Mutations in a minibinder designed against the Appavirus tail terminator

The starting design was a 64-residue minibinder that lay against the Appavirus tail terminator mainly through its second strand and first helix. All statements about binding here, whether structures or outcomes, are computational predictions rather than measurements.

Target sequence: MTTWLRELRYAVADTTAAESAGLITWRRPDGPEPVYLPSEIGIHGVVMPESPDEAIALNLYPVQESPDTIVGAQFRMRAKTDSRLDLIEDALSNCWLDRWGGTLGGIRLVLATWASGASLGQDQNGRLERSANVYLRVERPLAHRTT

Starting binder sequence: MYIIDVNFKGKEFVFYFPDSISKFDDDFQELVEEFLKEQIEDVLDDEDVDDVVEEILDLILENI

Folding the sequences together gives this model.
Amino acid sequence: MTTWLRELRYAVADTTAAESAGLITWRRPDGPEPVYLPSEIGIHGVVMPESPDEAIALNLYPVQESPDTIVGAQFRMRAKTDSRLDLIEDALSNCWLDRWGGTLGGIRLVLATWASGASLGQDQNGRLERSANVYLRVERPLAHRTT
Amino acid sequence: MYIIDVNFKGKEFVFYFPDSISKFDDDFQELVEEFLKEQIEDVLDDEDVDDVVEEILDLILENI
């Protein structure tokens, strides 16, 4: 669990940042949690940081175990304006909408689909939040589960 | 789809779970627990991880 799931989560973050045309930054954790500049939109783990104002928190959750494995990826994004959130959401959809084939950190991706998006309102500092959810249909090496 | 929002020691944990989970049996609960632990252990001390995971699991069970 831990090795493949961490590999998948890191690959999702890395792919998102790499295909964001420079809008989104991800730094692989190596001991301490990474620190992002105020000008960067960083991808964080499951805890949304206090700063900077623009940030993404990424978490994975199980959607379906069989017959195919479907893992949900939630991007919780924060910014001061809807237009900035629109830019972030566009970058996410450009990466994940109707993405098929390839691999994510050594795990074969069958299909990524855009599952949902929602406004999450404002935080206590008036910053806006949205969620975007992507369903990742992946091939997990557990052949004994197919029957 | 629903959102679980948990605050623990000044850290806000937000998880998103599909409302299409039609059955939450022991095997699926174990899988959810593994997903939560892997992600939470990066940001909390080892002694706190199980407490937060259990709180989130309790909230999930309340909503299914």

The binder's strand ran past target V46, V47, N59, Y61, Q74 and R76. Its helix covered the largely nonpolar patch around target L5, L60 and P62 and presented acidic residues to target R6 and R9. Each design mutated the best one so far, termed the incumbent.

The first design was M1D+F17L. Binder M1, in a loop, grazed target Y61, S116, N133 and Y135, and strand residue F17 packed against target Y61. Relative to the incumbent, the pair reduced predicted binding. No reliable pose emerged, and the added charge could not be separated from the lost ring.

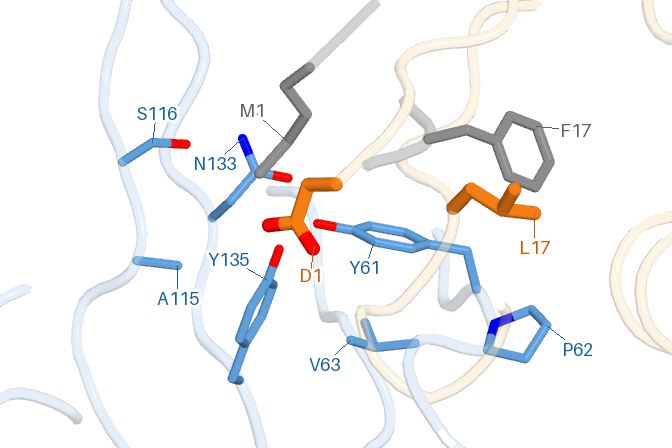
M1D+F17L overlaid on the incumbent's pose near target Y61, N133 and Y135, with old side chains gray, new ones orange and target residues blue. Dashes in these pictures mark polar contacts in a single prediction; some don't hold up in repeat predictions, and the text doesn't count them.

F15L changed a strand residue resting on target V46 and N59. The edited binder was predicted to bind about as strongly. Leucine kept N59 but lost V46, suggesting that this V46 contact was dispensable.

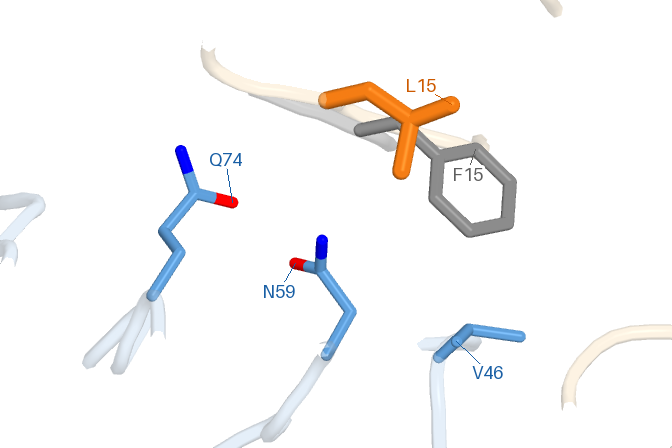
F15L with target V46, N59 and Q74.

F35R replaced the helix residue nestled among target W4, L5, L60, Y61, P62 and V71. Its computed binding trailed the incumbent's. It had no dependable pose, probably because this nonpolar patch could not compensate a buried charge.

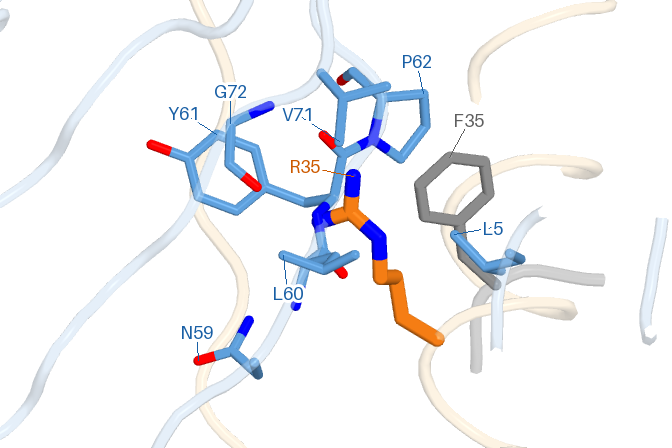
F35R overlaid on the incumbent's pose near target L5, L60 and P62.

M1T+F35I altered both the lightly touching binder terminus and that same helix ring. Predicted binding strength appeared lower, and the pose was uncertain. Isoleucine may have filled the patch poorly, although threonine could also have contributed.

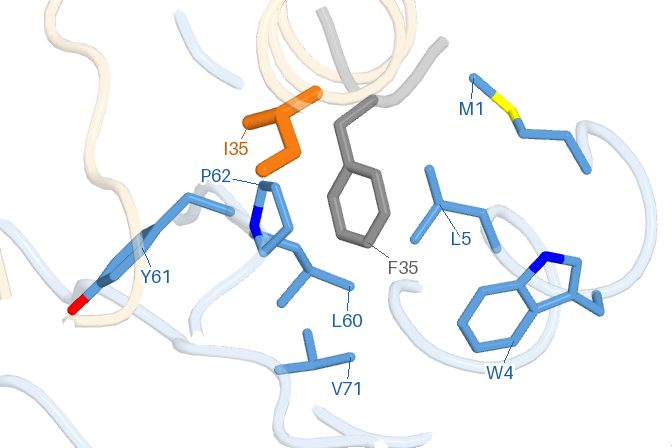
F35I overlaid on the incumbent's pose near target W4, L5 and V71.

E33K+E38D changed two helix residues. E33 had no steady contact, whereas E38 touched target M1, L5 and R6 and formed salt bridges with R6 and R9. The pair did essentially nothing to predicted binding. K33 stayed off the interface, while D38 kept the salt bridges and added hydrogen bonds to target T3 and, through backbone, R6 and R9.

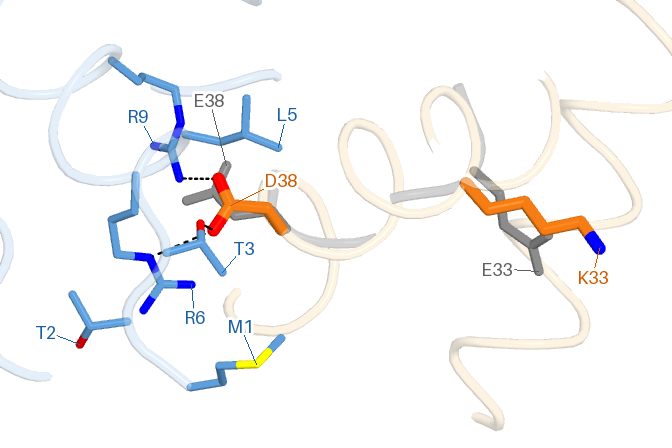
E33K+E38D with target T3, R6 and R9.

E12D+D42Y altered the binder's salt bridges from strand E12 to target R76 and from helix D42 to target R6 and R9. This design was expected to bind less strongly. No pose was well defined. Either shortening one acid or removing the other could have weakened the charge pairing.

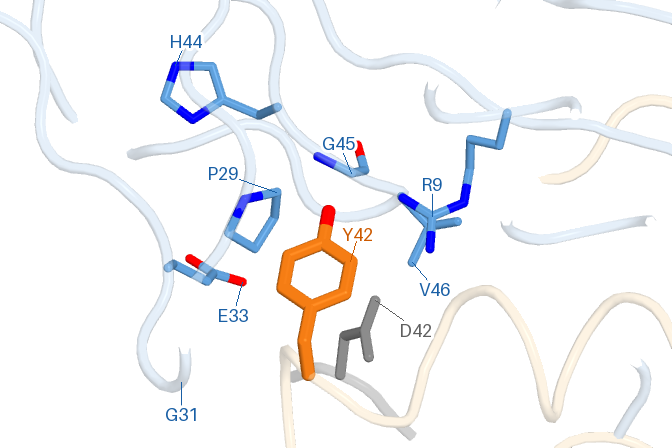
D42Y with target R9, H44 and V46.

E38D alone shortened the acid facing target R6 and R9. Its modelled binding resembled the incumbent's. The salt bridges persisted and backbone hydrogen bonds appeared, while binder K11 lost touch with target V47. Either acid apparently served here.

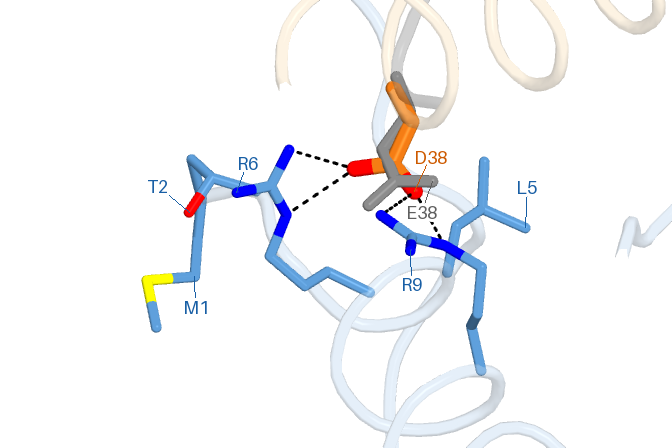
E38D with target L5, R6 and R9.

Y16E replaced a strand tyrosine lying against target Q74. Computed binding strength was higher, and this became the incumbent. E16 still packed on Q74 and now hydrogen-bonded to target Q74, S131 and N133, whose amide and hydroxyl donors likely suited a carboxylate better than a ring. Binder F28 also gained contact with target V63.

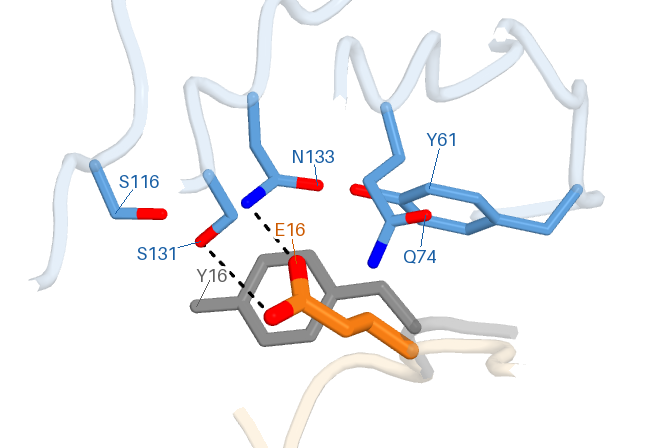
Y16E with target Q74, S131 and N133.

F35Y+E38V changed the ring on the nonpolar patch and E38, which in the new incumbent packed against target T2 and L5. Together they reduced predicted binding. Y35 kept the ring's contacts and added target W4, while V38 touched only L5. Valine, which is uncharged and favors helices less, was a plausible but unisolated cause.

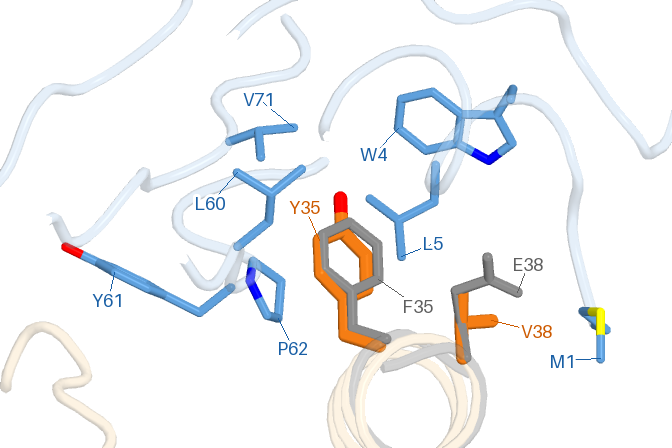
F35Y+E38V with target W4, L5 and P62.

F15Y+L31F changed the strand ring on target V46 and N59 and a helix leucine on target P62 and E65. The binder was predicted to bind far less strongly. It lacked a credible pose, so a poorly accommodated hydroxyl at 15 and crowding at 31 both remained possible.

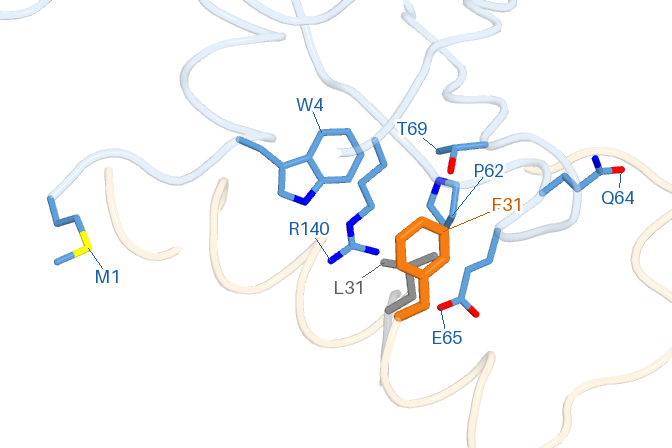
L31F with target P62, Q64 and E65.

E16T+E38W replaced the glutamate bonded to target Q74, S131 and N133 and the one beside target T2 and L5. Modelled binding fell far behind the incumbent's, with no settled pose. Threonine was probably too short to keep those hydrogen bonds, and tryptophan may have been too bulky.

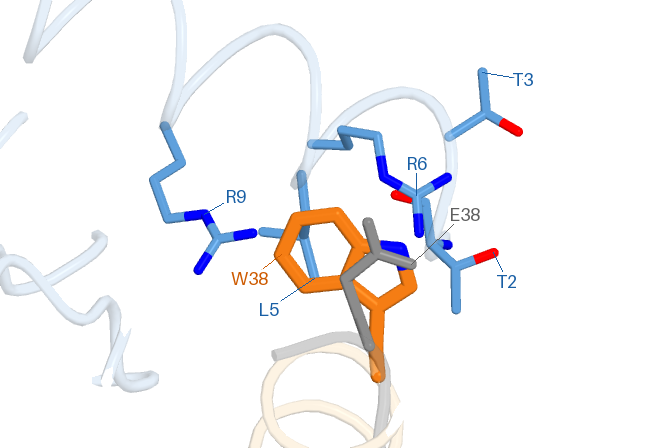
E38W with target T2, L5 and R6.

E38I changed only the glutamate beside target T2 and L5. Predicted binding seemed weaker, and the binder could not be placed reliably. Since aspartate had been tolerated, the nearby target R6 and R9 may have favored an acid even without steady salt bridges.

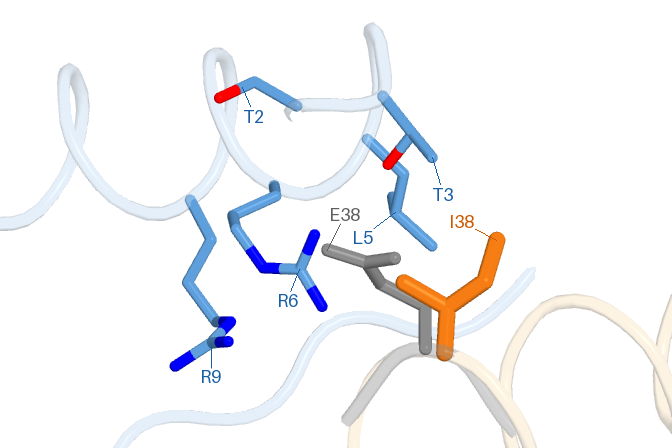
E38I with target L5, R6 and R9.

F28Y added a hydroxyl to the helix ring lying on target P62 and V63. It sharply reduced computed binding. No trustworthy pose was available to explain this, though the hydroxyl may have lacked room or a partner.

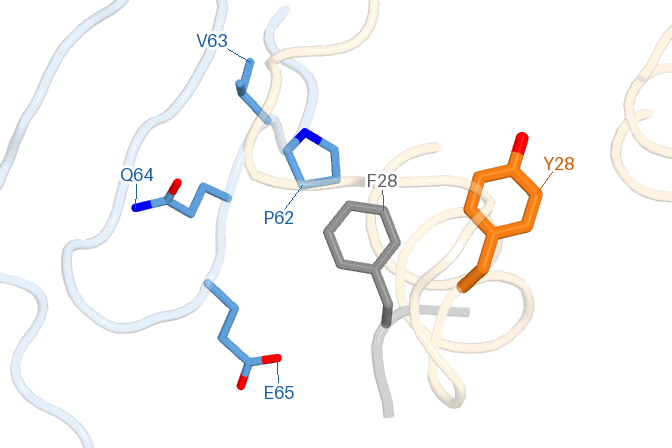
F28Y overlaid on the incumbent's pose near target P62 and V63.

V14L+F15W enlarged neighboring strand residues, V14 on target R76 and F15 on target V46 and N59. This design was expected to bind more strongly and became the incumbent. L14 retained R76 and gained a backbone hydrogen bond to N59, while W15 extended the packing to target Y61. The strand probably sat more snugly, though neither mutation could be credited alone.

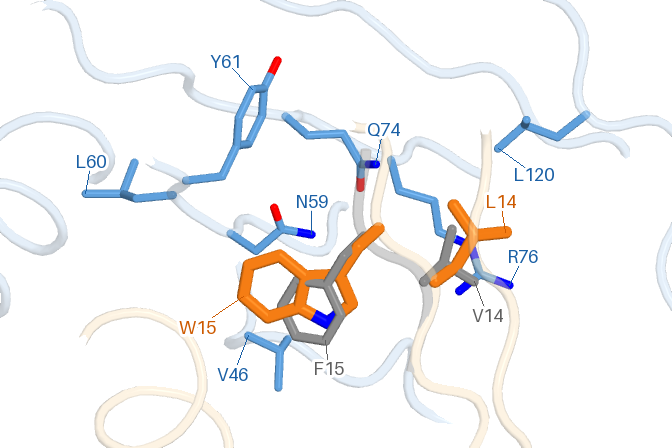
V14L+F15W with target V46, N59, Y61 and R76.

F35D put an acid in place of the ring covering target L5, L60, P62 and their neighbors. Its predicted binding trailed the incumbent's by a wide margin, and no convincing pose remained. As with arginine, burying a charge while losing the ring was the likely cost.

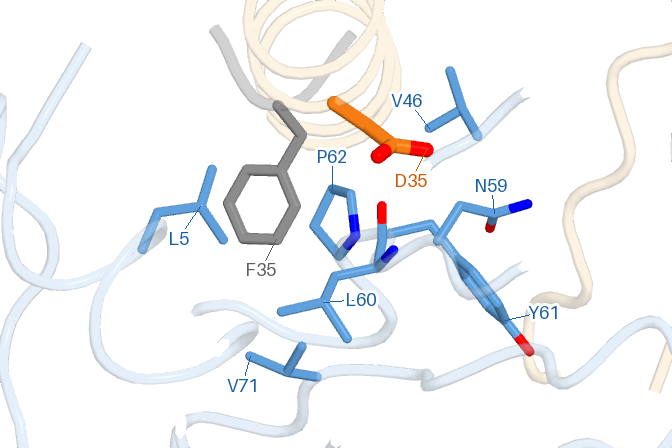
F35D overlaid on the incumbent's pose near target L5, L60 and V71.

M1N+F35Y changed binder M1, now resting on target N133, and the ring on the nonpolar patch. Modelled binding strength was higher, and both mutations were carried forward. N1 hydrogen-bonded to target Y61 and Y135, while Y35 kept the ring's contacts except W4. The new bonds may explain the gain, but tyrosine was never tested alone. Its tolerance here did cast further suspicion on valine in F35Y+E38V.

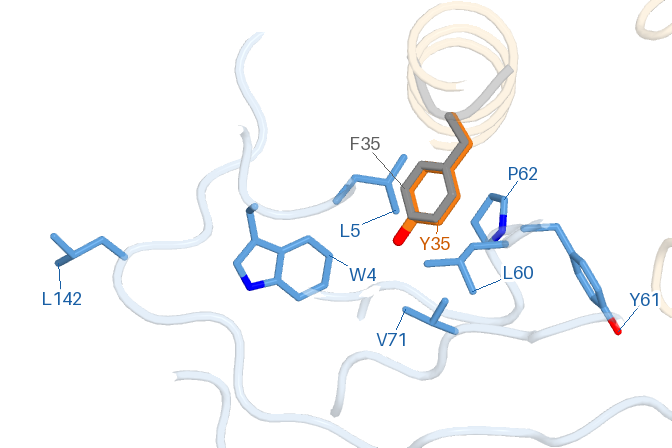
F35Y with target L5, L60, P62 and V71.

D42E lengthened the helix acid paired with target R6 and R9. It improved predicted binding and was retained. E42 formed the same salt bridges, so the contacts did not explain the gain. Longer reach or glutamate's greater preference for helices may have helped.

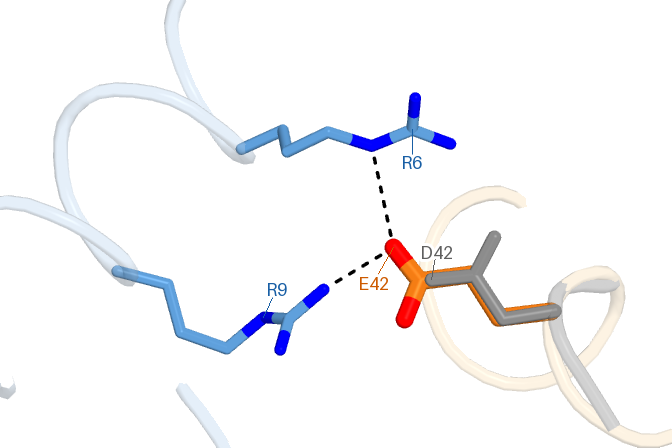
D42E with target R6 and R9.

E12R+F17Y reversed the charge facing target R76 and added a hydroxyl to the ring on target Y61 and P62. The binder was predicted to bind much less strongly. R12 paired with target E129 instead, and Y17 made no steady contact. Binder N1 lost its hydrogen bond to target N133, and L14 lost target N59 and L120. New contacts from binder E38 to target T2 and from E42 to target Y10 evidently did not compensate. Either mutation could have displaced the strand.

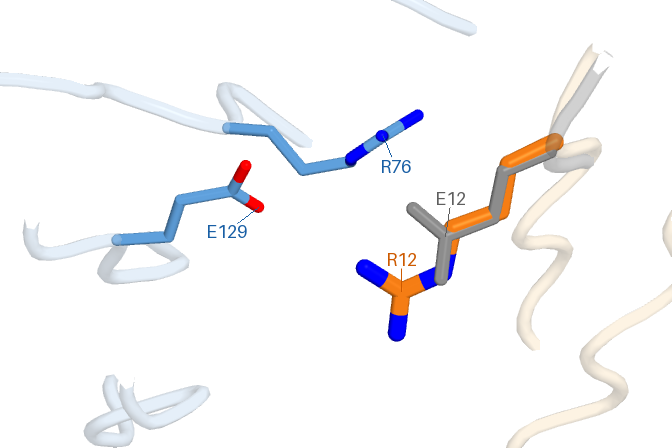
E12R with target R76 and E129.

The best design overall carried M1N+V14L+F15W+Y16E+F35Y+D42E. Its predicted binding far exceeded that of the starting design, and its interface was modelled with confidence.

Final binder sequence: NYIIDVNFKGKEFLWEFPDSISKFDDDFQELVEEYLKEQIEEVLDDEDVDDVVEEILDLILENI

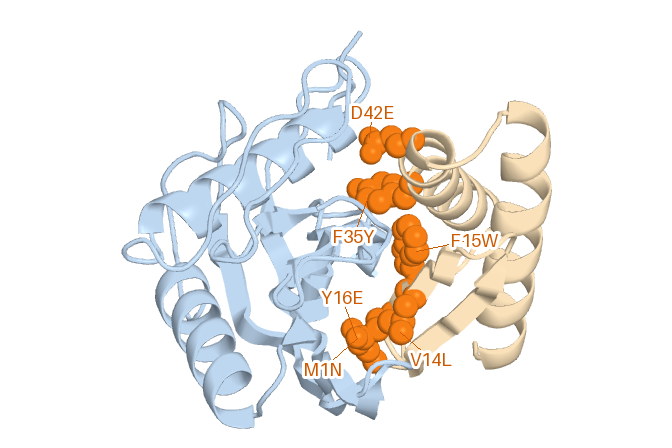
The final complex, with the target pale blue, the binder pale orange and the side chains that differ from the start as orange spheres.

For this target, the predictions favored an aromatic ring at binder position 35, over target L5, L60, Y61, P62 and V71, with F28 and L31 nearby on P62. Along the strand they favored L14 and W15 together, F17 against target Y61, and a glutamate at 16 to bond with target Q74, S131 and N133. Asparagine at binder position 1, adopted alongside Y35, supplied further hydrogen bonds. Acids suited the target's arginines, with binder E12 facing R76, E42 facing R6 and R9, and either acid at 38.

The predictions disfavored a charge at binder position 35, tyrosine at 28 and isoleucine at 38. Changes at 12, 17 and 31, along with I35, Y15, T16, Y42, V38 and W38, appeared only in paired mutations predicted to weaken binding, so the case against each was less certain.